The target is the bacterial nucleoid-associated protein AKJ08_0076.

Target sequence: MPGFDYNTLMRQVRKMQEEAAKKKEELAATVRVEGKAGDGLVVATVNGVREVVALKIDPKAVDPSDVSMLEDLIIAAVNQAMQEAKVKEDAEMGKLTGGIKIPGLTM

Starting nanobody (numbered sequentially along the chain, like the target): QVQLVESGGGLVQAGGSLRLSCAASGILFRFYDMAWYRQDPGKQRALVARISSGGSINYDDSVKGRFTISRDNAKNTVHLQMNSLKPEDTAVYYCNAQGEVRGRQYWGQGTQVTVSS

Backbone model:
Amino acid sequence: MPGFDYNTLMRQVRKMQEEAAKKKEELAATVRVEGKAGDGLVVATVNGVREVVALKIDPKAVDPSDVSMLEDLIIAAVNQAMQEAKVKEDAEMGKLTGGIKIPGLTM
Amino acid sequence: QVQLVESGGGLVQAGGSLRLSCAASGILFRFYDMAWYRQDPGKQRALVARISSGGSINYDDSVKGRFTISRDNAKNTVHLQMNSLKPEDTAVYYCNAQGEVRGRQYWGQGTQVTVSS
Repeated sequence: MPGFDYNTLMRQVRKMQEEAAKKKEELAATVRVEGKAGDGLVVATVNGVREVVALKIDPKAVDPSDVSMLEDLIIAAVNQAMQEAKVKEDAEMGKLTGGIKIPGLTM
Repeated sequence: QVQLVESGGGLVQAGGSLRLSCAASGILFRFYDMAWYRQDPGKQRALVARISSGGSINYDDSVKGRFTISRDNAKNTVHLQMNSLKPEDTAVYYCNAQGEVRGRQYWGQGTQVTVSS
């Protein structure tokens, strides 16, 4: 095929992979998303690549006789934060790729 | 230790009233959906009334306008005001607590309600 240059294509793919990796580092460092449960008594914070970075629990959410409720509130707060962070991460990665999925750029 | 203790059941004539109470301990009560269920012999427990942790209320169609569910988060209690009782309301009534997130359930021992003609 005239005009096809494998080396040029592979260089473009490598550049996109490098840009995606830098973007993920940026999202991890700069983006924070909170999830809340129990009237805000449990707050989870995740970063832009969906790593949990903080968990804040008000003593009013803690009762030694009902540890199961605390577990449920933590799960709810974390899952809320994870879902919102996923939306943000997908949007930022979509801008980089124009909505095209590229091998090695998925989480 | 989670405990749900019902009271207020008994024998009443048709057209009468009863007030069921359920005292909860060992749970963070305000984060539980509270409900009353009834059980007829040989059947599964059936929902009568539910009051969510946020205060939303749902009734079975057969009791709408006759029964009122309420909760008191300061006292860790849920109540069922049963008016205009009919013989078909005769059953064992159970208090139920269900966690709003993962649906963990706790049950009381039940209280007998008997409505005579």

All structures and binding outcomes here are predictions from modeled interfaces, not measurements.

## Mutant 1: Arg104→His

Arg104→His, in CDR3, outperforms the starting nanobody in silico by a wide margin. The starting design has no reliable docking arrangement, whereas the mutant settles against a target helix, with His104 resting on Ser68 and Met69 and hydrogen bonding to Asp72. A compact ring that offers both a packing face and a polar nitrogen probably suits this spot better than a long, flexible arginine. This mutant becomes the baseline.

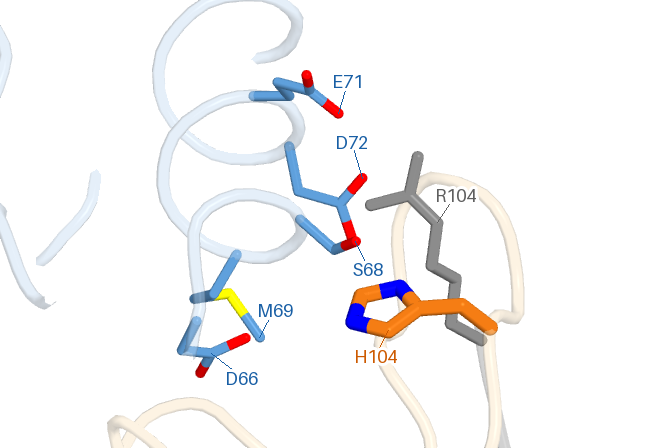
Arg104→His beside target Ser68, Met69 and Asp72, with the old side chain in gray, the new one in orange and target residues in blue. In every panel, a dashed line is a polar contact in that particular model; the text counts only contacts that most of the models share.

## Mutant 2: Tyr32→Asn

With Tyr32→Asn in CDR1, computed binding drops sharply. The baseline tyrosine hydrogen bonds to target Asp66 and packs against both that residue and Met69, while the mutant cannot be placed with confidence. Asparagine can donate a hydrogen bond, but it likely lacks the reach and surface to do both jobs. Tyr32 stays.

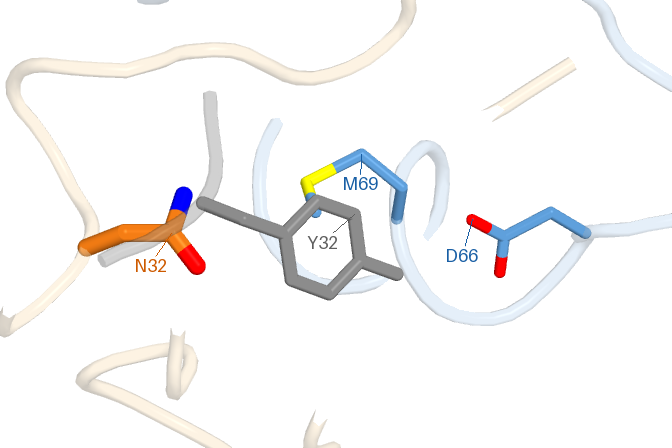
Tyr32→Asn with target Asp66 and Met69.

## Mutant 3: Arg30→Ser

The calculation disfavors Arg30→Ser, also in CDR1. Arginine forms a salt bridge with Asp39 in a target loop, and serine makes no lasting contact. The cost could come from the lost charge or simply from the much smaller side chain, and this swap cannot separate the two. The baseline keeps Arg30.

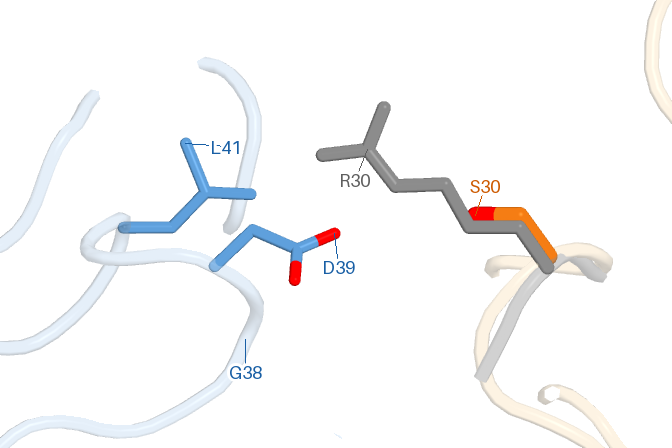
Arg30→Ser near target Gly38, Asp39 and Leu41.

## Mutant 4: Gly99→Leu

Gly99→Leu, in CDR3, is expected to reduce affinity greatly. Glycine only grazes target Met69 and Asp72, yet with leucine there is no convincing model of the complex. There may be no room for a side chain so near the helix, or the loop may need a backbone shape that glycine adopts more easily. Gly99 is retained.

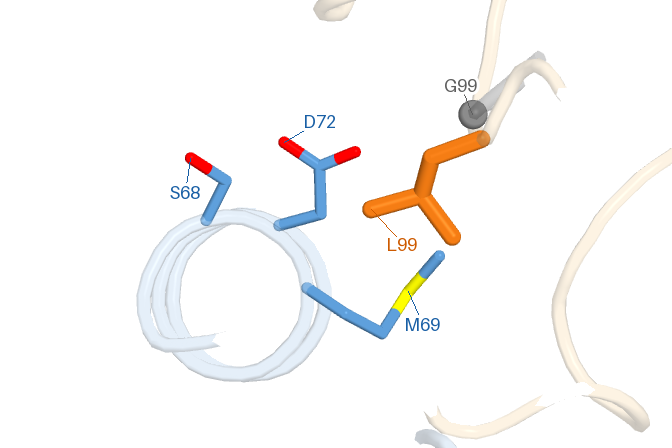
Gly99→Leu, with the mutant laid onto the baseline pose, near target Ser68, Met69 and Asp72.

## Mutant 5: Val101→Lys

The CDR3 swap Val101→Lys underperforms badly in silico. Valine lies against Asp72 and Ile75 of the target helix, and the lysine mutant loses any well-defined placement. A positive charge might seem a natural partner for Asp72, but the position appears to be better served by a short, branched hydrocarbon that can meet Ile75. Valine remains.

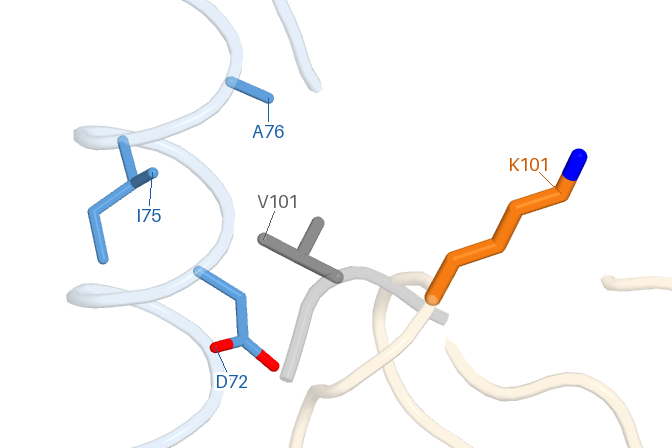
Val101→Lys with target Asp72, Ile75 and Ala76.

## Mutant 6: His104→Met

Computed binding falls steeply for His104→Met. Histidine packs on target Ser68 and Met69 and hydrogen bonds to Asp72, whereas methionine leaves the docking uncertain. Methionine offers a nonpolar surface but no donor for the aspartate. Since arginine has donors and also fares poorly, the ring's shape and the placement of its nitrogen probably matter together. His104 stays.

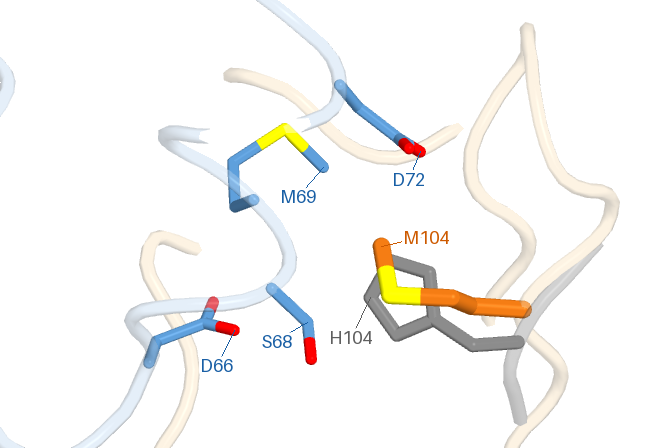
His104→Met among target Asp66, Ser68, Met69 and Asp72.

## Mutant 7: Tyr32→Val

Tyr32→Val is strongly disfavored by the calculation. No dependable pose replaces the one in which tyrosine touches target Asp66 and Met69. Valine is hydrophobic, which might suit the methionine, but it is much shorter and cannot hydrogen bond to Asp66 through its side chain. The baseline is unchanged.

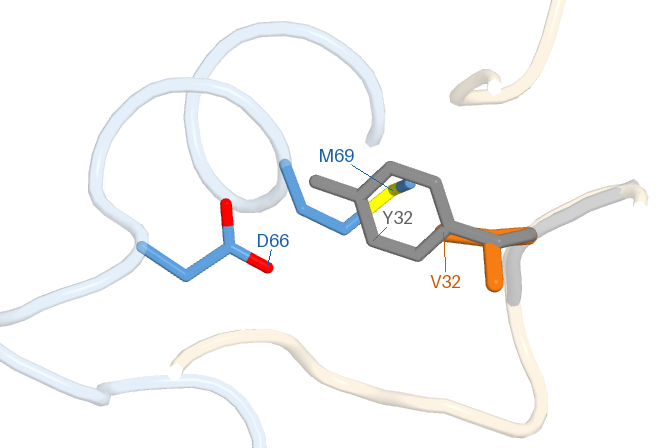
Tyr32→Val, with the mutant laid onto the baseline pose, beside target Asp66 and Met69.

## Mutant 8: Arg102→Tyr

A large loss of affinity is expected from Arg102→Tyr in CDR3. Arginine forms salt bridges with target Glu71 and Asp72, packs against both and against Ile75, and hydrogen bonds to the backbone of Ser68. The tyrosine mutant has no trustworthy placement. A neutral ring presumably cannot stand in for a charged group that engages two acids at once, so Arg102 is kept.

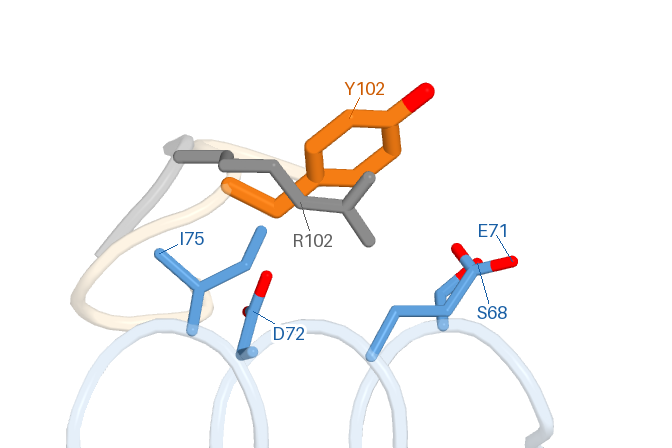
Arg102→Tyr with target Ser68, Glu71, Asp72 and Ile75.

## Mutant 9: Gly26→Ser

With Gly26→Ser in CDR1, computed binding goes up. Glycine makes a backbone hydrogen bond to target Ser65, whereas serine hydrogen bonds to Asp66 and packs against it.

The neighbors shift too. Framework Val2 gains a backbone-to-backbone hydrogen bond with target Ser65 and leans on Asp66, and the backbone of binder Ile27 bonds to target Asp63. In exchange, Ile27 stops packing on Asp66, and binder Leu28 gives up its packing on Asp63 and its backbone bond to Asp66. The gain may reflect both the small hydroxyl and this new fit along the target loop. The baseline is now Gly26→Ser/Arg104→His.

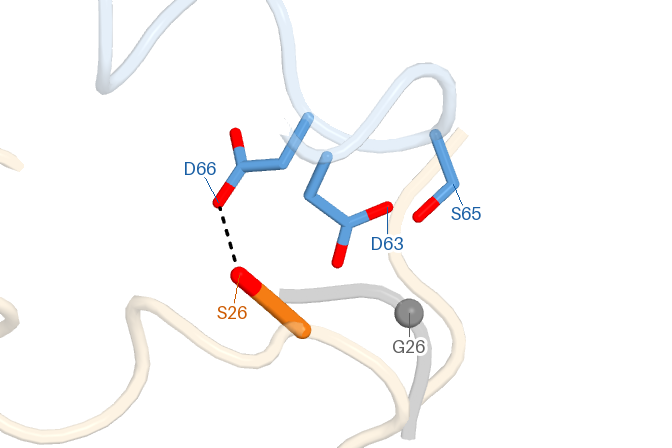
Gly26→Ser beside target Asp63, Ser65 and Asp66.

## Mutant 10: Val101→Arg

Val101→Arg underperforms the new baseline in silico. Valine's contact with target Ile75 disappears, while arginine packs on Asp72, forms salt bridges with Glu71 and Asp72, and hydrogen bonds to the Ser68 backbone. Binder Glu100 also gains a backbone bond to Asp72.

However, the neighboring Arg102 loses its own bond to Ser68 and its hold on Glu71. The two arginines seem to compete for the same partners, so the new contacts largely replace existing ones. Val101 stays.

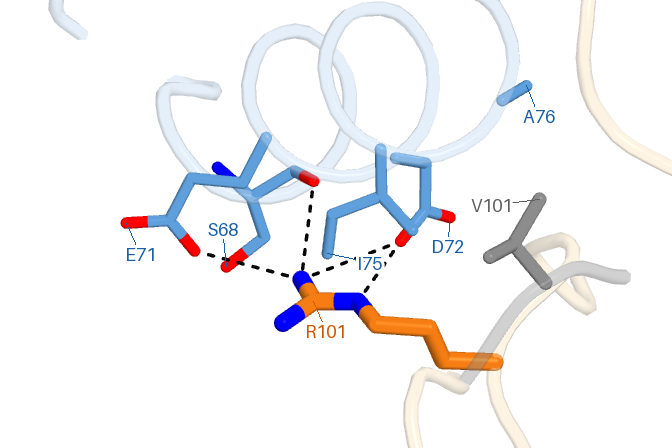
Val101→Arg with target Ser68, Glu71, Asp72 and Ile75.

## Mutant 11: Tyr32→Phe

The calculation heavily disfavors Tyr32→Phe. Phenylalanine retains the ring that packs on target Asp66 and Met69 and lacks only the hydroxyl, yet the complex can no longer be modeled with confidence. This points to tyrosine's hydrogen bond with Asp66 as an important anchor, and tyrosine is kept.

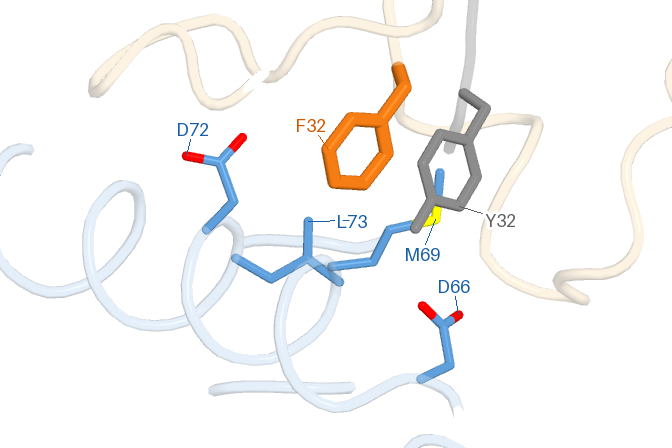
Tyr32→Phe near target Asp66, Met69, Asp72 and Leu73.

## Mutant 12: Ser26→Arg

Ser26→Arg is expected to reduce affinity. Serine's contacts with target Asp66 give way to packing on Ser65 and a backbone hydrogen bond to it, and arginine forms no salt bridge despite the nearby acids. Binder Val2 loses its backbone bond to Ser65, Ile27 lets go of Asp63, and Leu28 recovers its earlier contacts with Asp63 and Asp66. The arrangement resembles the one seen with glycine, suggesting that a short hydroxyl supports the better fit. Ser26 remains.

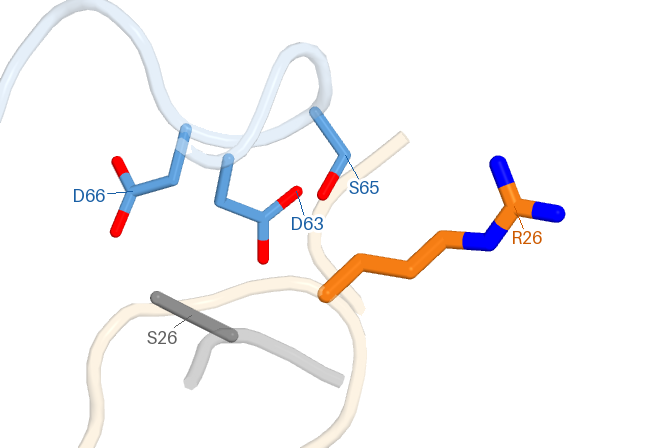
Ser26→Arg beside target Asp63, Ser65 and Asp66.

## Mutant 13: Arg102→Asp

Computed binding plunges with Arg102→Asp. Arginine's salt bridges to target Glu71 and Asp72 are gone, along with its bond to the Ser68 backbone and its packing on Ile75. The aspartate instead sits close to Asp72, which likely turns attraction into repulsion. The baseline keeps its arginine.

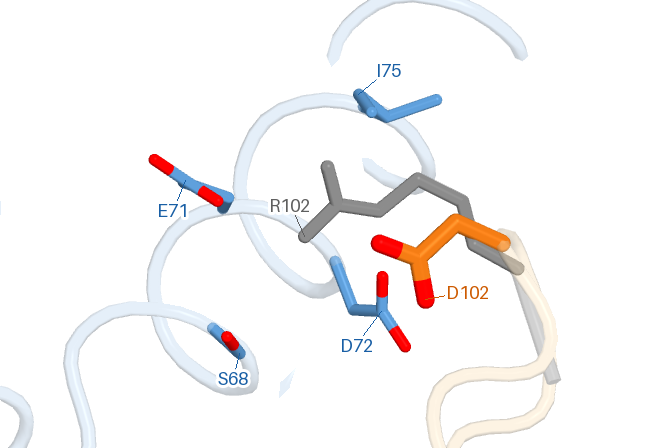
Arg102→Asp with target Ser68, Glu71, Asp72 and Ile75.

## Mutant 14: Arg102→Tyr

Made on the baseline that carries Ser26, Arg102→Tyr underperforms in silico. This time the complex can be modeled, but tyrosine finds no steady partner in place of arginine's contacts with the helix.

Elsewhere, binder His104 leaves target Ser68, and Val2 trades its Ser65 bond and Asp66 packing for a backbone bond to Asp66. The backbone of binder Ser25 bonds to Ser65, and Glu100 packs on Met69. These adjustments apparently do not repay the lost salt bridges, and Arg102 stays.

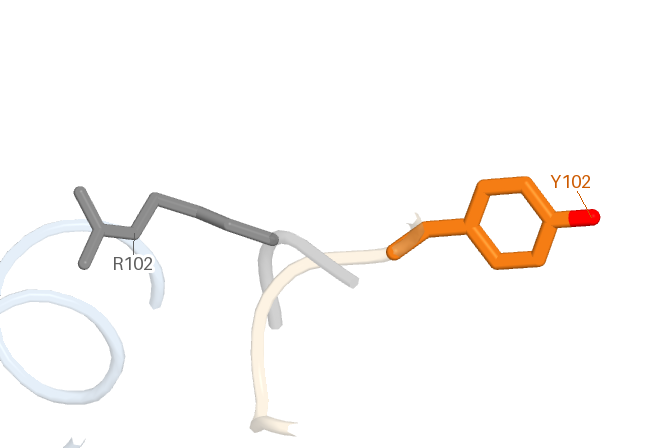
Arg102→Tyr, with the old binder laid onto the new pose and no target residue close enough to be drawn.

## Mutant 15: Tyr32→Leu

For Tyr32→Leu, the expected reduction in affinity is large. Tyrosine's grip on target Asp66 and Met69 gives way to an unresolved binding mode. Leucine reaches farther than valine but, like phenylalanine, offers no donor to Asp66, so nonpolar bulk alone seems insufficient. Tyr32 is retained.

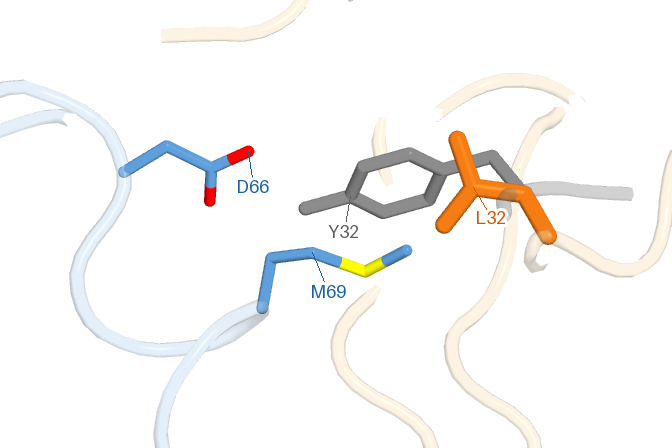
Tyr32→Leu with target Asp66 and Met69.

## Mutant 16: Arg102→Val

Arg102→Val is disfavored by the calculation, and by a lot. Short, uncharged valine keeps none of arginine's contacts with target Ser68, Glu71, Asp72 and Ile75. Binder Tyr106 picks up a hydrogen bond to Ser68, but His104 loses both its Met69 packing and its Asp72 bond. Arginine may therefore help hold the rest of CDR3 against the helix, and it stays in the baseline.

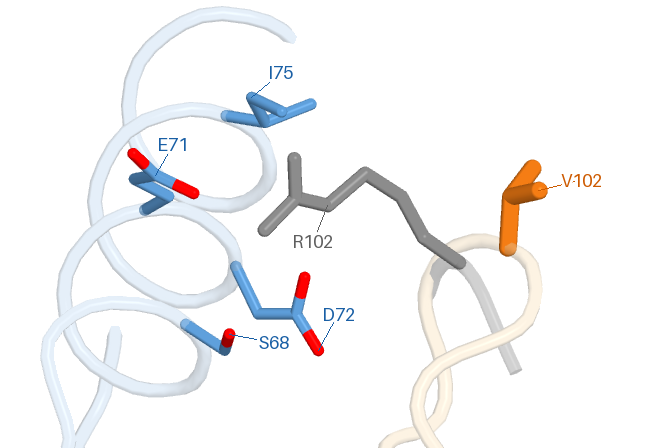
Arg102→Val near target Ser68, Glu71, Asp72 and Ile75.

## Mutant 17: Arg30→Ile

Arg30→Ile leaves computed binding about level. The salt bridge to target Asp39 shrinks to a glancing touch, and binder Arg102 stops packing on Glu71. The bridge thus appears dispensable. Since serine was disfavored on the earlier baseline, side-chain bulk may matter more than charge, although the contacts do not settle this. With no clear gain, Arg30 is kept.

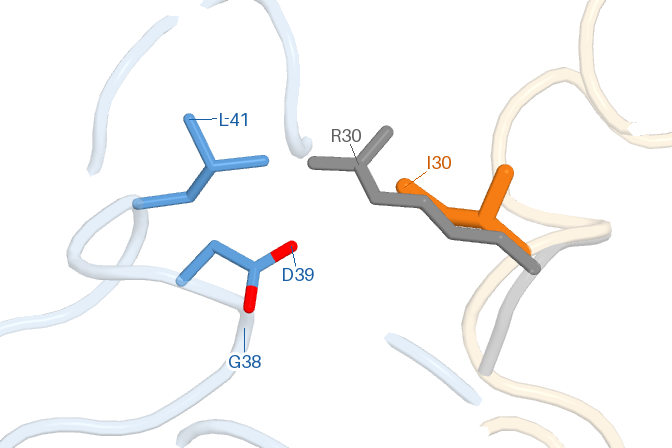
Arg30→Ile near target Gly38, Asp39 and Leu41.

## Mutant 18: Glu100→Lys

The CDR3 swap Glu100→Lys performs much like the baseline in silico. Both residues merely brush target Asp72. Reversing the charge near an acidic surface might look helpful, but lysine forms no salt bridge, and this side chain probably contributes little to the interface. The swap is not carried forward.

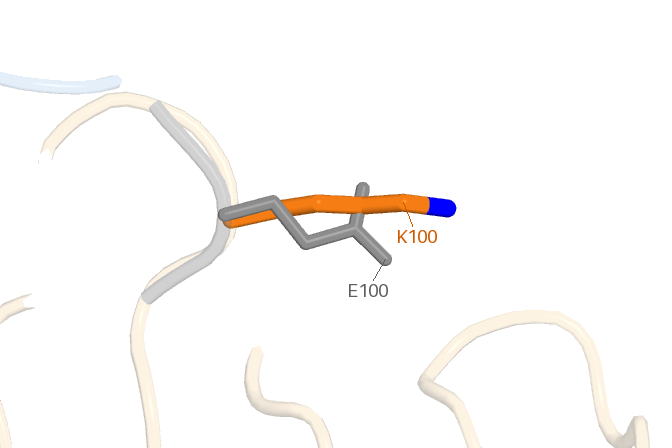
Glu100→Lys, with no target residue close enough to be drawn.

## Mutant 19: Tyr32→Asn

On the Ser26 baseline, Tyr32→Asn sends computed binding far down. Asparagine loses tyrosine's contacts with target Asp66 and only skims Met69. Binder Val2, Phe29 and Tyr106 now pack on Met69, but Ser26 releases Asp66 and Val2 loses its backbone bond to Ser65. Removing the tyrosine seems to loosen the wider hold on this target loop, so the baseline stands.

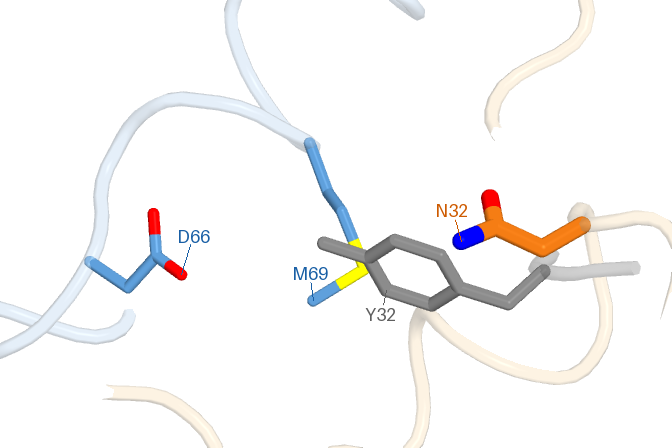
Tyr32→Asn beside target Asp66 and Met69.

## What the target wants from a binder

The best design overall is Gly26→Ser/Arg104→His. It far outperforms the starting nanobody in silico, although its predicted interface is only moderately confident.

Final sequence: QVQLVESGGGLVQAGGSLRLSCAASSILFRFYDMAWYRQDPGKQRALVARISSGGSINYDDSVKGRFTISRDNAKNTVHLQMNSLKPEDTAVYYCNAQGEVRGHQYWGQGTQVTVSS

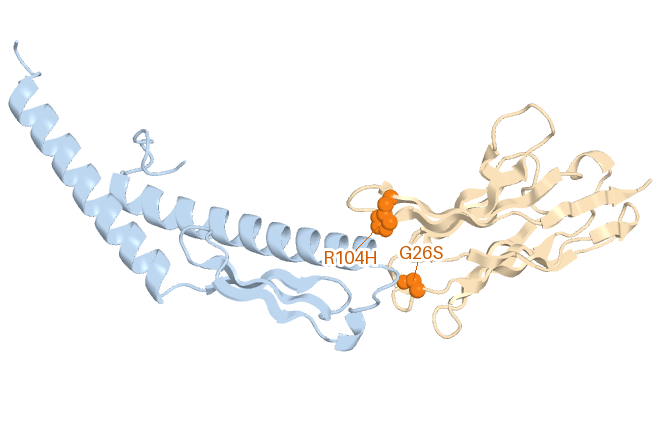
The whole final complex, with the target in pale blue, the binder in pale orange and the side chains of Gly26→Ser/Arg104→His as orange spheres.

The predictions favor a binder that pairs well-placed hydrogen-bond donors with the target's acids while covering the nonpolar residues between them. Along the target helix, CDR3 does best with Arg102 to bridge Glu71 and Asp72, His104 to pack on Ser68 and Met69 and bond to Asp72, compact Val101 against Ile75, and glycine at 99.

In CDR1, they favor two hydroxyls directed at target Asp66, a short one on Ser26 and one on the ring of Tyr32, which also covers Met69. Binder Val2 and Ile27 add backbone bonds to the same target loop. Binder Leu28 packs on Ala61 and Met69, and Phe31 on Gly38, Leu41, Met69 and Leu73, though neither is tested by a swap. Position 30 accepts arginine or isoleucine, and position 100 accepts either glutamate or lysine.

The calculations argue against losing the ring or hydroxyl at 32, putting a neutral or acidic residue at 102, adding bulk at 99, shrinking 30 to serine, or using methionine at 104. They also discourage adding positive charge merely because the target surface is acidic: long basic side chains are disfavored at 26, 101 and 104, whereas the arginine at 102, which reaches two acids, is favored over every replacement tried.